# Changing a minibinder against a Myxococcota globin

Our target was a globin from Myxococcota: MAPEAAEEKTPYELLGGDQGVRQLVADFYALMDTLPEAAPIRAMHKGDLSEMSDKLGTFLIGWMGGPQRYQERFGRVIIPLAHRPFSIGASERDQWLLCMDHALEKTSLDAPMKARLMDSFGRMAEMCRNKD

The minibinder we started from was: DEEIELIARYLLFELSMIQEDLDFAIKALARGGSKRRLRRFFERFQYQLYELMSIFNAIRRRMSRRSRRRLRRQFRRAFRKFARFERRFARRR

In silico complex, binder last:
Amino acid sequence: MAPEAAEEKTPYELLGGDQGVRQLVADFYALMDTLPEAAPIRAMHKGDLSEMSDKLGTFLIGWMGGPQRYQERFGRVIIPLAHRPFSIGASERDQWLLCMDHALEKTSLDAPMKARLMDSFGRMAEMCRNKD
Amino acid sequence: DEEIELIARYLLFELSMIQEDLDFAIKALARGGSKRRLRRFFERFQYQLYELMSIFNAIRRRMSRRSRRRLRRQFRRAFRKFARFERRFARRR
Repeated sequence: MAPEAAEEKTPYELLGGDQGVRQLVADFYALMDTLPEAAPIRAMHKGDLSEMSDKLGTFLIGWMGGPQRYQERFGRVIIPLAHRPFSIGASERDQWLLCMDHALEKTSLDAPMKARLMDSFGRMAEMCRNKD
Repeated sequence: DEEIELIARYLLFELSMIQEDLDFAIKALARGGSKRRLRRFFERFQYQLYELMSIFNAIRRRMSRRSRRRLRRQFRRAFRKFARFERRFARRR
């Protein structure tokens, strides 16, 4: 995701680099663990969330305008293929987005940037939906 | 082929994101944004479009006719916007 304007910082820079993006992901998974509304999608994540947190953080660093760390470690990911083994319907999509929306509210990003990120996340999550 | 159509969905998503990013970059040019940062965006856009086109060309014969037509349309739109960005960037000498 390219920055909003040439003189403005990227979401990666605004969040405080690698550490800031990884904190967003940590908050996201903490919310998934604790929000009652997210219990169904939490149940789809068997075991410890640490591996998923590392992968998502590594991916989002590049996606938000930072270094392409995911591509360096794992190569290009075809996102909907990577999610093919999971049963993802509208409710799972919405639960994922709820957790991310709450996680973004904990950041210092301004409202226009949070809205733009949520729109982008919404399209990404819908691309992964594989059932009605 | 289900796997090919999932790759097509991915390509459509990436092209939509690149088109939005190009729209913002063109606006940044009009506002007098940093040439150095805009040149890096130009190089990133070019690399991304070229890579996506390479994926498309590798699998296009296995795609449904509908997906192929949608992707050809979206690639045309993205490249048209990229050309507009390139022309405006060159004018800011």

Every structure and binding effect we discuss came from computation, and none was measured.

## Y10F/F13R

When introduced into this binder, Y10F/F13R was predicted to impair binding severely. On the binder's first helix, Y10 had hydrogen-bonded to target R76, and F13 had rested against target R123, M124 and M127. The variant had no reliable pose, but removing the hydroxyl and putting a positive charge beside R123 could both have hurt.

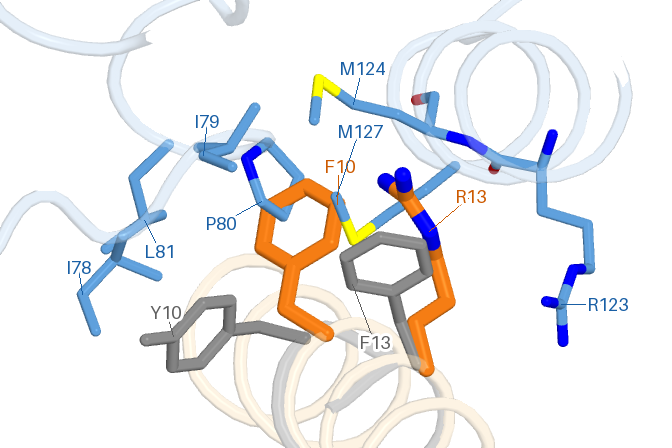
Y10F/F13R is overlaid on the parent's pose near target I78, P80, R123 and M127, with old side chains gray, new ones orange and target residues blue. Only one of the repeated predictions is pictured each time, with dashes for its possible hydrogen bonds; a bond that most other predictions lack is treated as absent in the text.

## E20A/F41H

The E20A/F41H variant was predicted to bind worse. In the parent, binder E20 formed a salt bridge with target R123, while F41, on the second helix, touched target P3. No dependable pose emerged, so we could not separate losing the charge from losing the hydrophobic ring.

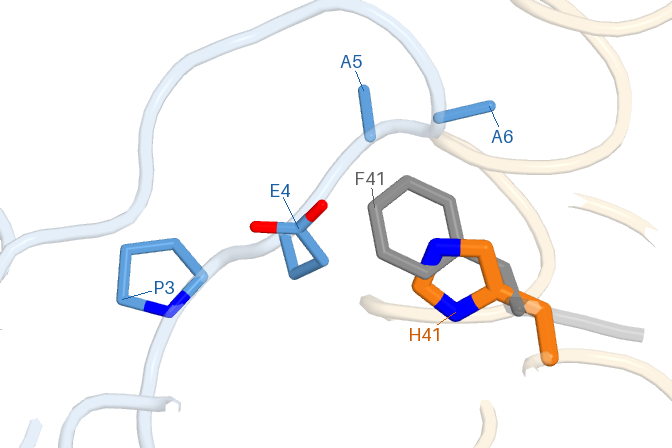
F41H is shown beside target P3 through A6.

## F13G/F24D

Engineered into the parent, F13G/F24D greatly loosened modelled binding. Glycine removed the ring lying against target M124 and M127, and aspartate replaced the one against target R116. The binder could not be placed with confidence, plausibly because so much nonpolar surface was gone.

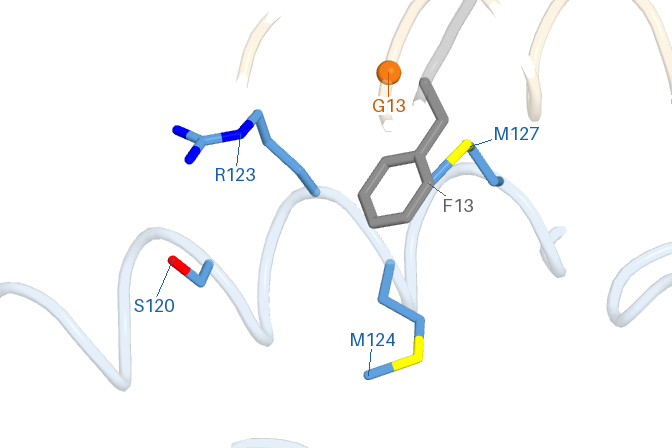
F13G appears with target S120, R123, M124 and M127.

## Y10E/L38V

Y10E/L38V left the binder's predicted hold looser, with its position uncertain. Binder Y10 had covered target I78, P80 and M127, a greasy patch unlikely to welcome glutamate. Valine also shortened the side chain that had reached target A6.

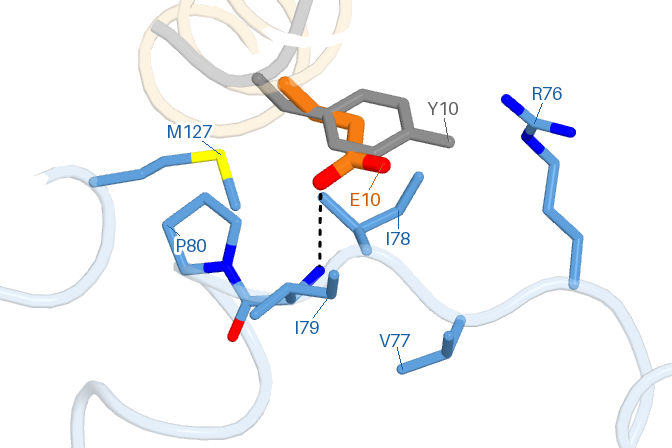
Y10E is drawn with target R76, I78, P80 and M127.

## R9M/Y47F

After R9M/Y47F, the computed affinity was higher, and this variant became the parent. Binder R9 had hydrogen-bonded to the backbone of target E126, M127 and R129; methionine instead made nonpolar contact with M127. On the second helix, Y47 had only grazed target Q71, whereas F47 settled against Q68.

The pose shifted too: binder Y10 gained target M124 and lost its bond to R76, and binder E20 moved away from the like charge of target D119. Either change could have driven the gain.

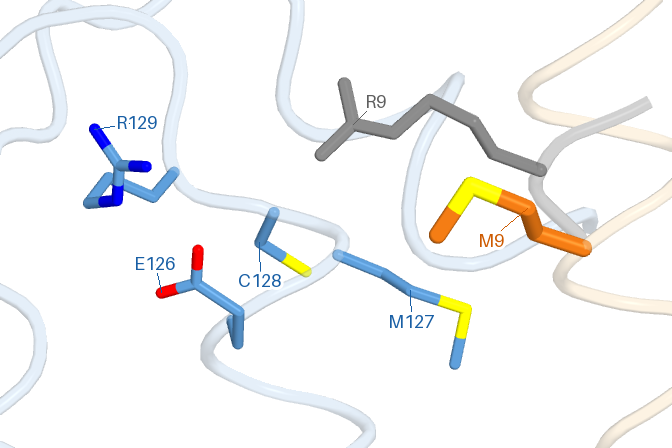
R9M is shown alongside target E126 through R129.

## E51Y/A58E

Introduced into this new parent, E51Y/A58E had little effect on predicted binding. Binder position 51 gave up a salt bridge with target R76, its tyrosine instead lying against Q71 and R76 and bonding to the V77 backbone. Farther along the second helix, E58 picked up a bridge to R76. The trades may have cancelled, and the parent stayed.

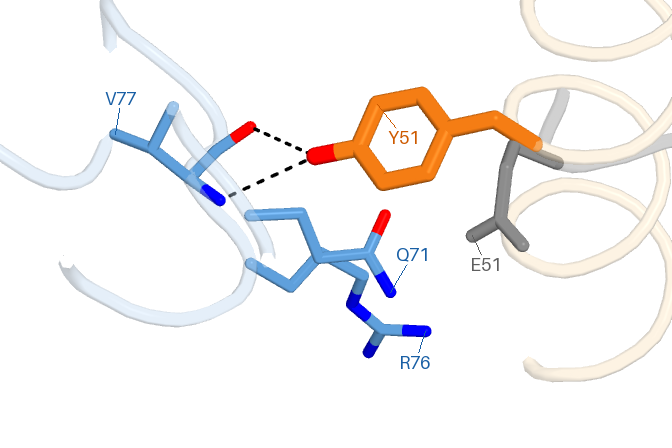
E51Y appears beside target Q71, R76 and V77.

## M17L/A58E

The M17L/A58E variant was predicted to bind better and was carried forward. Binder M17 had touched target S120, while leucine met W63, whose broad ring suits a hydrophobic partner. Where alanine had made no steady contact, binder E58 again paired with target R76. Since A58E had also appeared in a neutral pair, we could not credit that bridge alone.

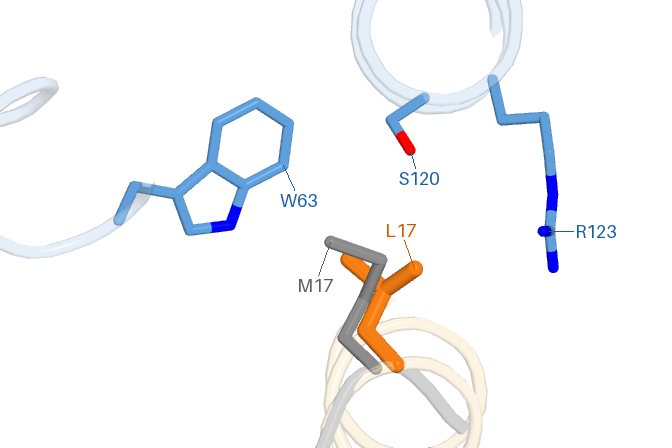
M17L is drawn with target W63, S120 and R123.

## F13L/R37F

Built into the parent, F13L/R37F loosened computed binding. Leucine kept target R123, M124 and M127 but lost W63 and S120, which the larger ring had reached. Binder F37 lay against target E8 through T10 and E13, but sacrificed arginine's salt bridge to E13 and backbone bond to E8. The new packing apparently did not compensate.

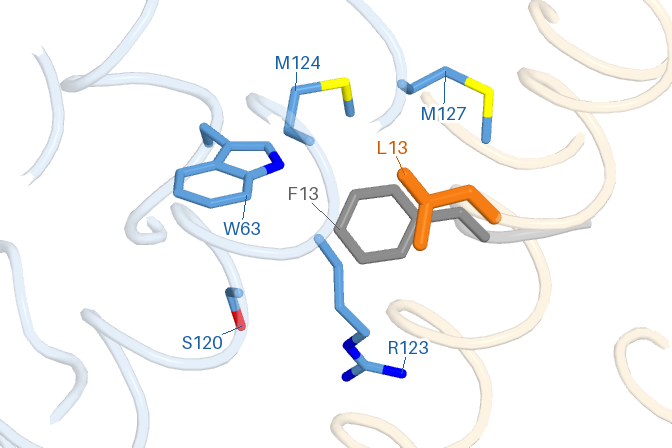
F13L is shown among target W63, S120, R123, M124 and M127.

## E3W/E58I

E3W/E58I left the modelled hold far looser than the parent's. Binder E3 had leaned on target L81, and E58 had paired with target R76. Isoleucine could not keep that salt bridge, and tryptophan may have been too bulky, though we had no trustworthy pose to check.

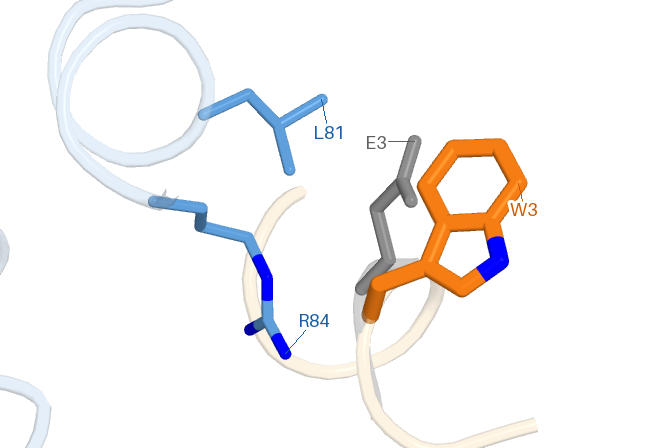
E3W appears near target L81 and R84.

## I7F/E51Q

After I7F/E51Q, the predicted affinity was much lower, and no clear binding arrangement emerged. Binder I7 had fitted against target I78, and E51 had hydrogen-bonded to target Q71. Glutamine could in principle still make that bond, so crowding by the ring or loss of the negative charge seemed likelier causes.

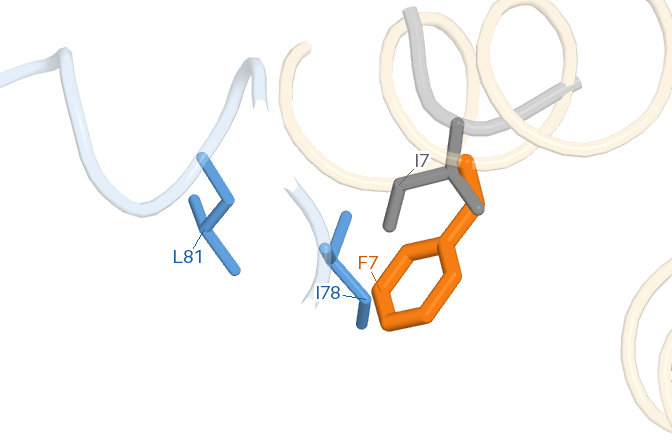
I7F is drawn beside target I78 and L81.

## I7T/F41L

When introduced together, I7T/F41L made no appreciable difference to computed binding, and the pair was not kept. Threonine, branched like isoleucine, still touched target I78. Binder L41 lost phenylalanine's contact with target T10, while binder L6 gained target L81. Both changed positions seemed to tolerate something smaller.

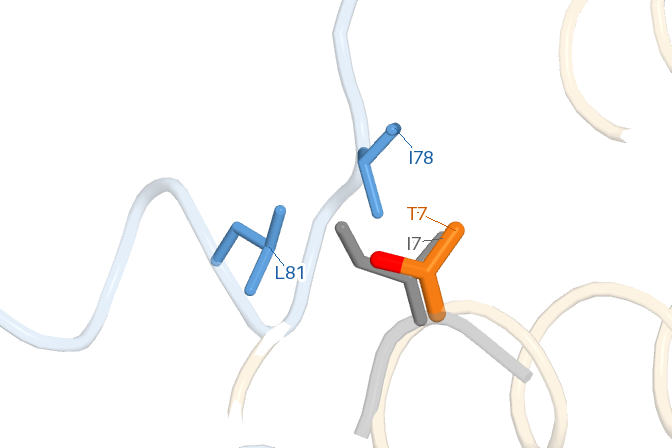
I7T is shown with target I78 and L81.

## L6Y/R31F

The L6Y/R31F variant was expected to bind far worse. Toward opposite ends of the first helix, L6 had nestled against target P80 and M127, and R31 had formed a salt bridge with target E8. Crowding at one end and a lost charge pair at the other were plausible, but the pose was unresolved.

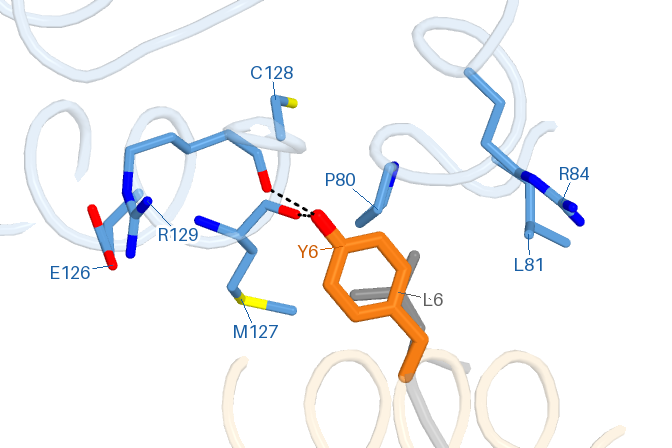
L6Y appears among target P80, L81, R84 and M127.

## A28G/E58H

Engineered into the parent, A28G/E58H loosened predicted binding. Histidine lost the salt bridge to target R76, and a new bridge from binder E20 to target R116 evidently did not make up the difference. Binder position 28 had no steady contact before or after, although glycine may have destabilized the helix.

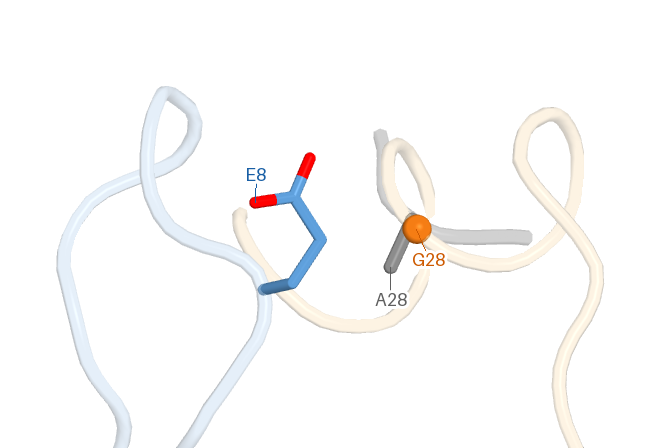
A28G is drawn near target E8.

## A28N/R44Y

A28N/R44Y left the computed hold on the target looser. Binder N28 gained a hydrogen bond to the backbone of target E8. On the second helix, however, Y44 merely rested on target Q68, where arginine had bonded to the G62 and W63 backbone. Losing those bonds may have outweighed the gain.

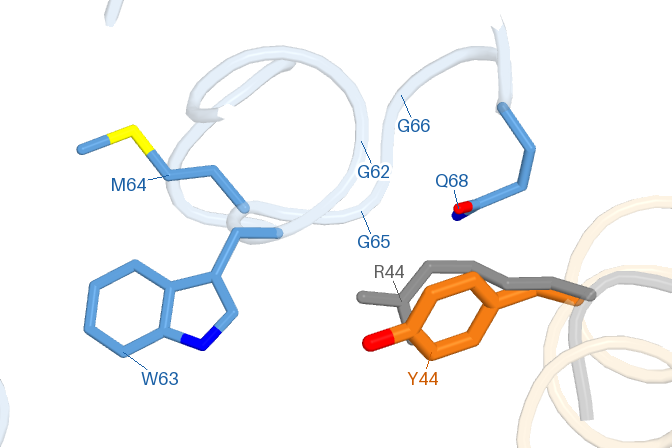
R44Y is shown beside target G62 through G66 and Q68.

## E3N/F13H

After E3N/F13H, the modelled affinity was lower. Binder N3 kept target L81 and added a hydrogen bond to R84. But histidine, smaller and more polar than phenylalanine, retained only target R123 and M127, losing W63, S120 and M124. That shrunken footprint was the more likely cost.

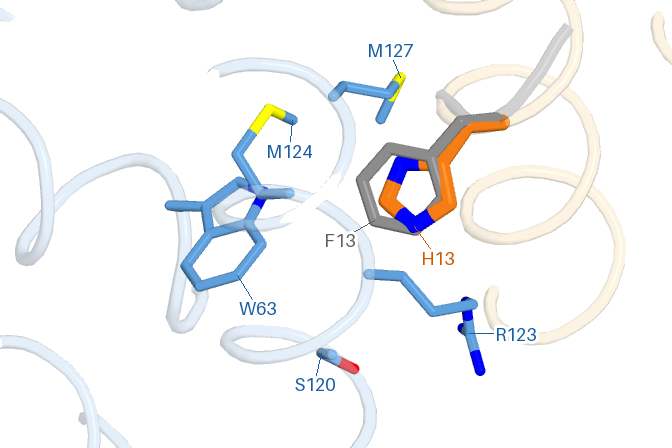
F13H appears with target W63, S120, R123, M124 and M127.

## F13D/E14M

Placed in this binder, F13D/E14M was predicted to impair binding. Aspartate formed a salt bridge with target R123 but surrendered most of the ring's packing. Next door, methionine lost binder E14's hydrogen bond to target W63 and only brushed the surface. Binder M9 and R44 also lost contacts, suggesting that the disturbance spread.

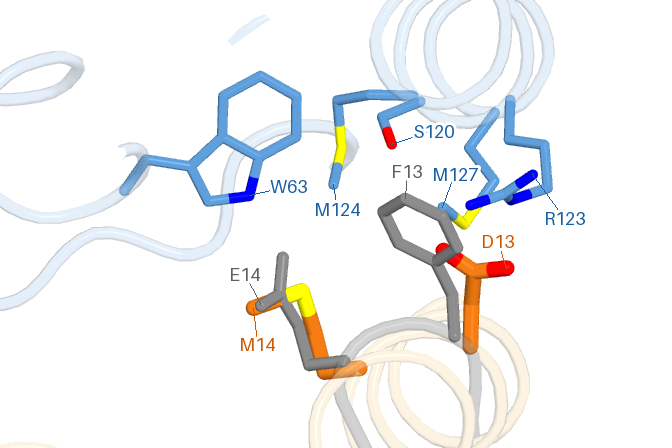
F13D/E14M is drawn with target W63, R123, M124 and M127.

## R44N/Q48K

The R44N/Q48K variant was predicted to bind better and became the parent. Asparagine exchanged arginine's bonds to the target G62 and W63 backbone for bonds to the G65 and G66 backbone and to Q68. A short amide, able to donate and accept hydrogen bonds, plausibly suited this glycine-rich loop.

Binder Q48 had scarcely reached target Q68, and K48 made no steady contact. That pointed toward N44, although no variant isolated it.

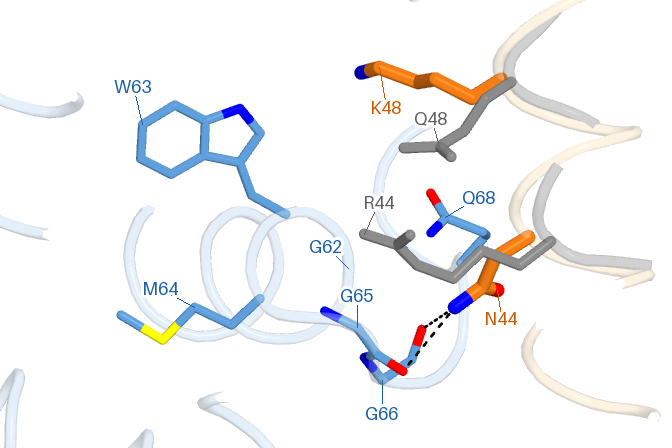
R44N/Q48K is shown by target G62 through G66 and Q68.

## M9K/E14Q

Engineered into that parent, M9K/E14Q loosened modelled binding. Lysine only skimmed target M127, where methionine had packed, and binder Q14 touched target W63 without glutamate's hydrogen bond. Binder R40 also came away from target G66 and P67. Any of these losses could have contributed.

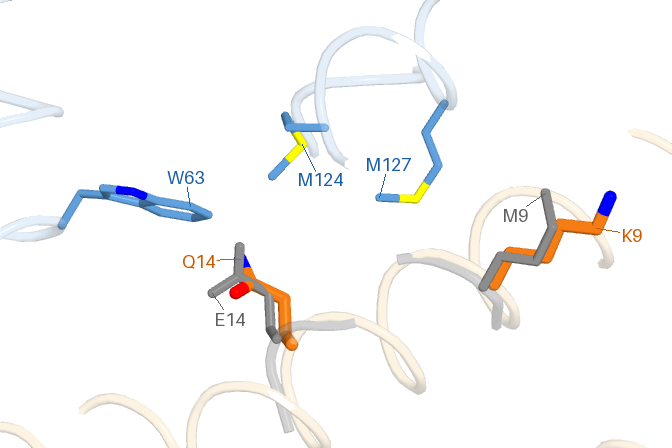
M9K/E14Q appears beside target W63, M124 and M127.

## R9M/M17L/R44N/Y47F/Q48K/A58E

The best design combined R9M/Y47F, M17L/A58E and R44N/Q48K, and was predicted to bind far better than the start, with a confidently modelled interface.

Its sequence was: DEEIELIAMYLLFELSLIQEDLDFAIKALARGGSKRRLRRFFENFQFKLYELMSIFNEIRRRMSRRSRRRLRRQFRRAFRKFARFERRFARRR

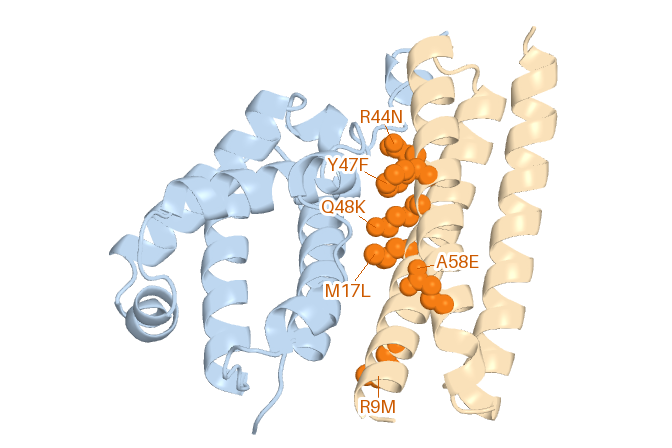
The whole final complex shows the target in pale blue, the binder in pale orange and the changed side chains as orange spheres.

So what did this globin want? Because changes came in pairs, our reading of single positions remained an inference. On the binder's first helix, the predictions favored a hydrophobic face: L6, I7 and Y10 over target I78 and P80, M9 on target M127, and L17 on target W63. At its center, F13 spanned target W63 to M127, and every variant replacing it fared worse. Beside it, glutamate was favored at position 14, hydrogen-bonding to W63.

Around that face, the predictions favored matched polar groups: binder R31 and R37 opposite target E8 and E13, binder E58 opposite target R76, and a short amide at binder position 44 for the target loop from G65 to Q68, with the binder's F47 ring alongside.

They tolerated smaller side chains at binder positions 7 and 41. They argued against large aromatics at 3, 6 and 7, against charges at 9, 10 and 13, and against trading the polar bonds at 31, 37, 44 and 58 for hydrophobic bulk.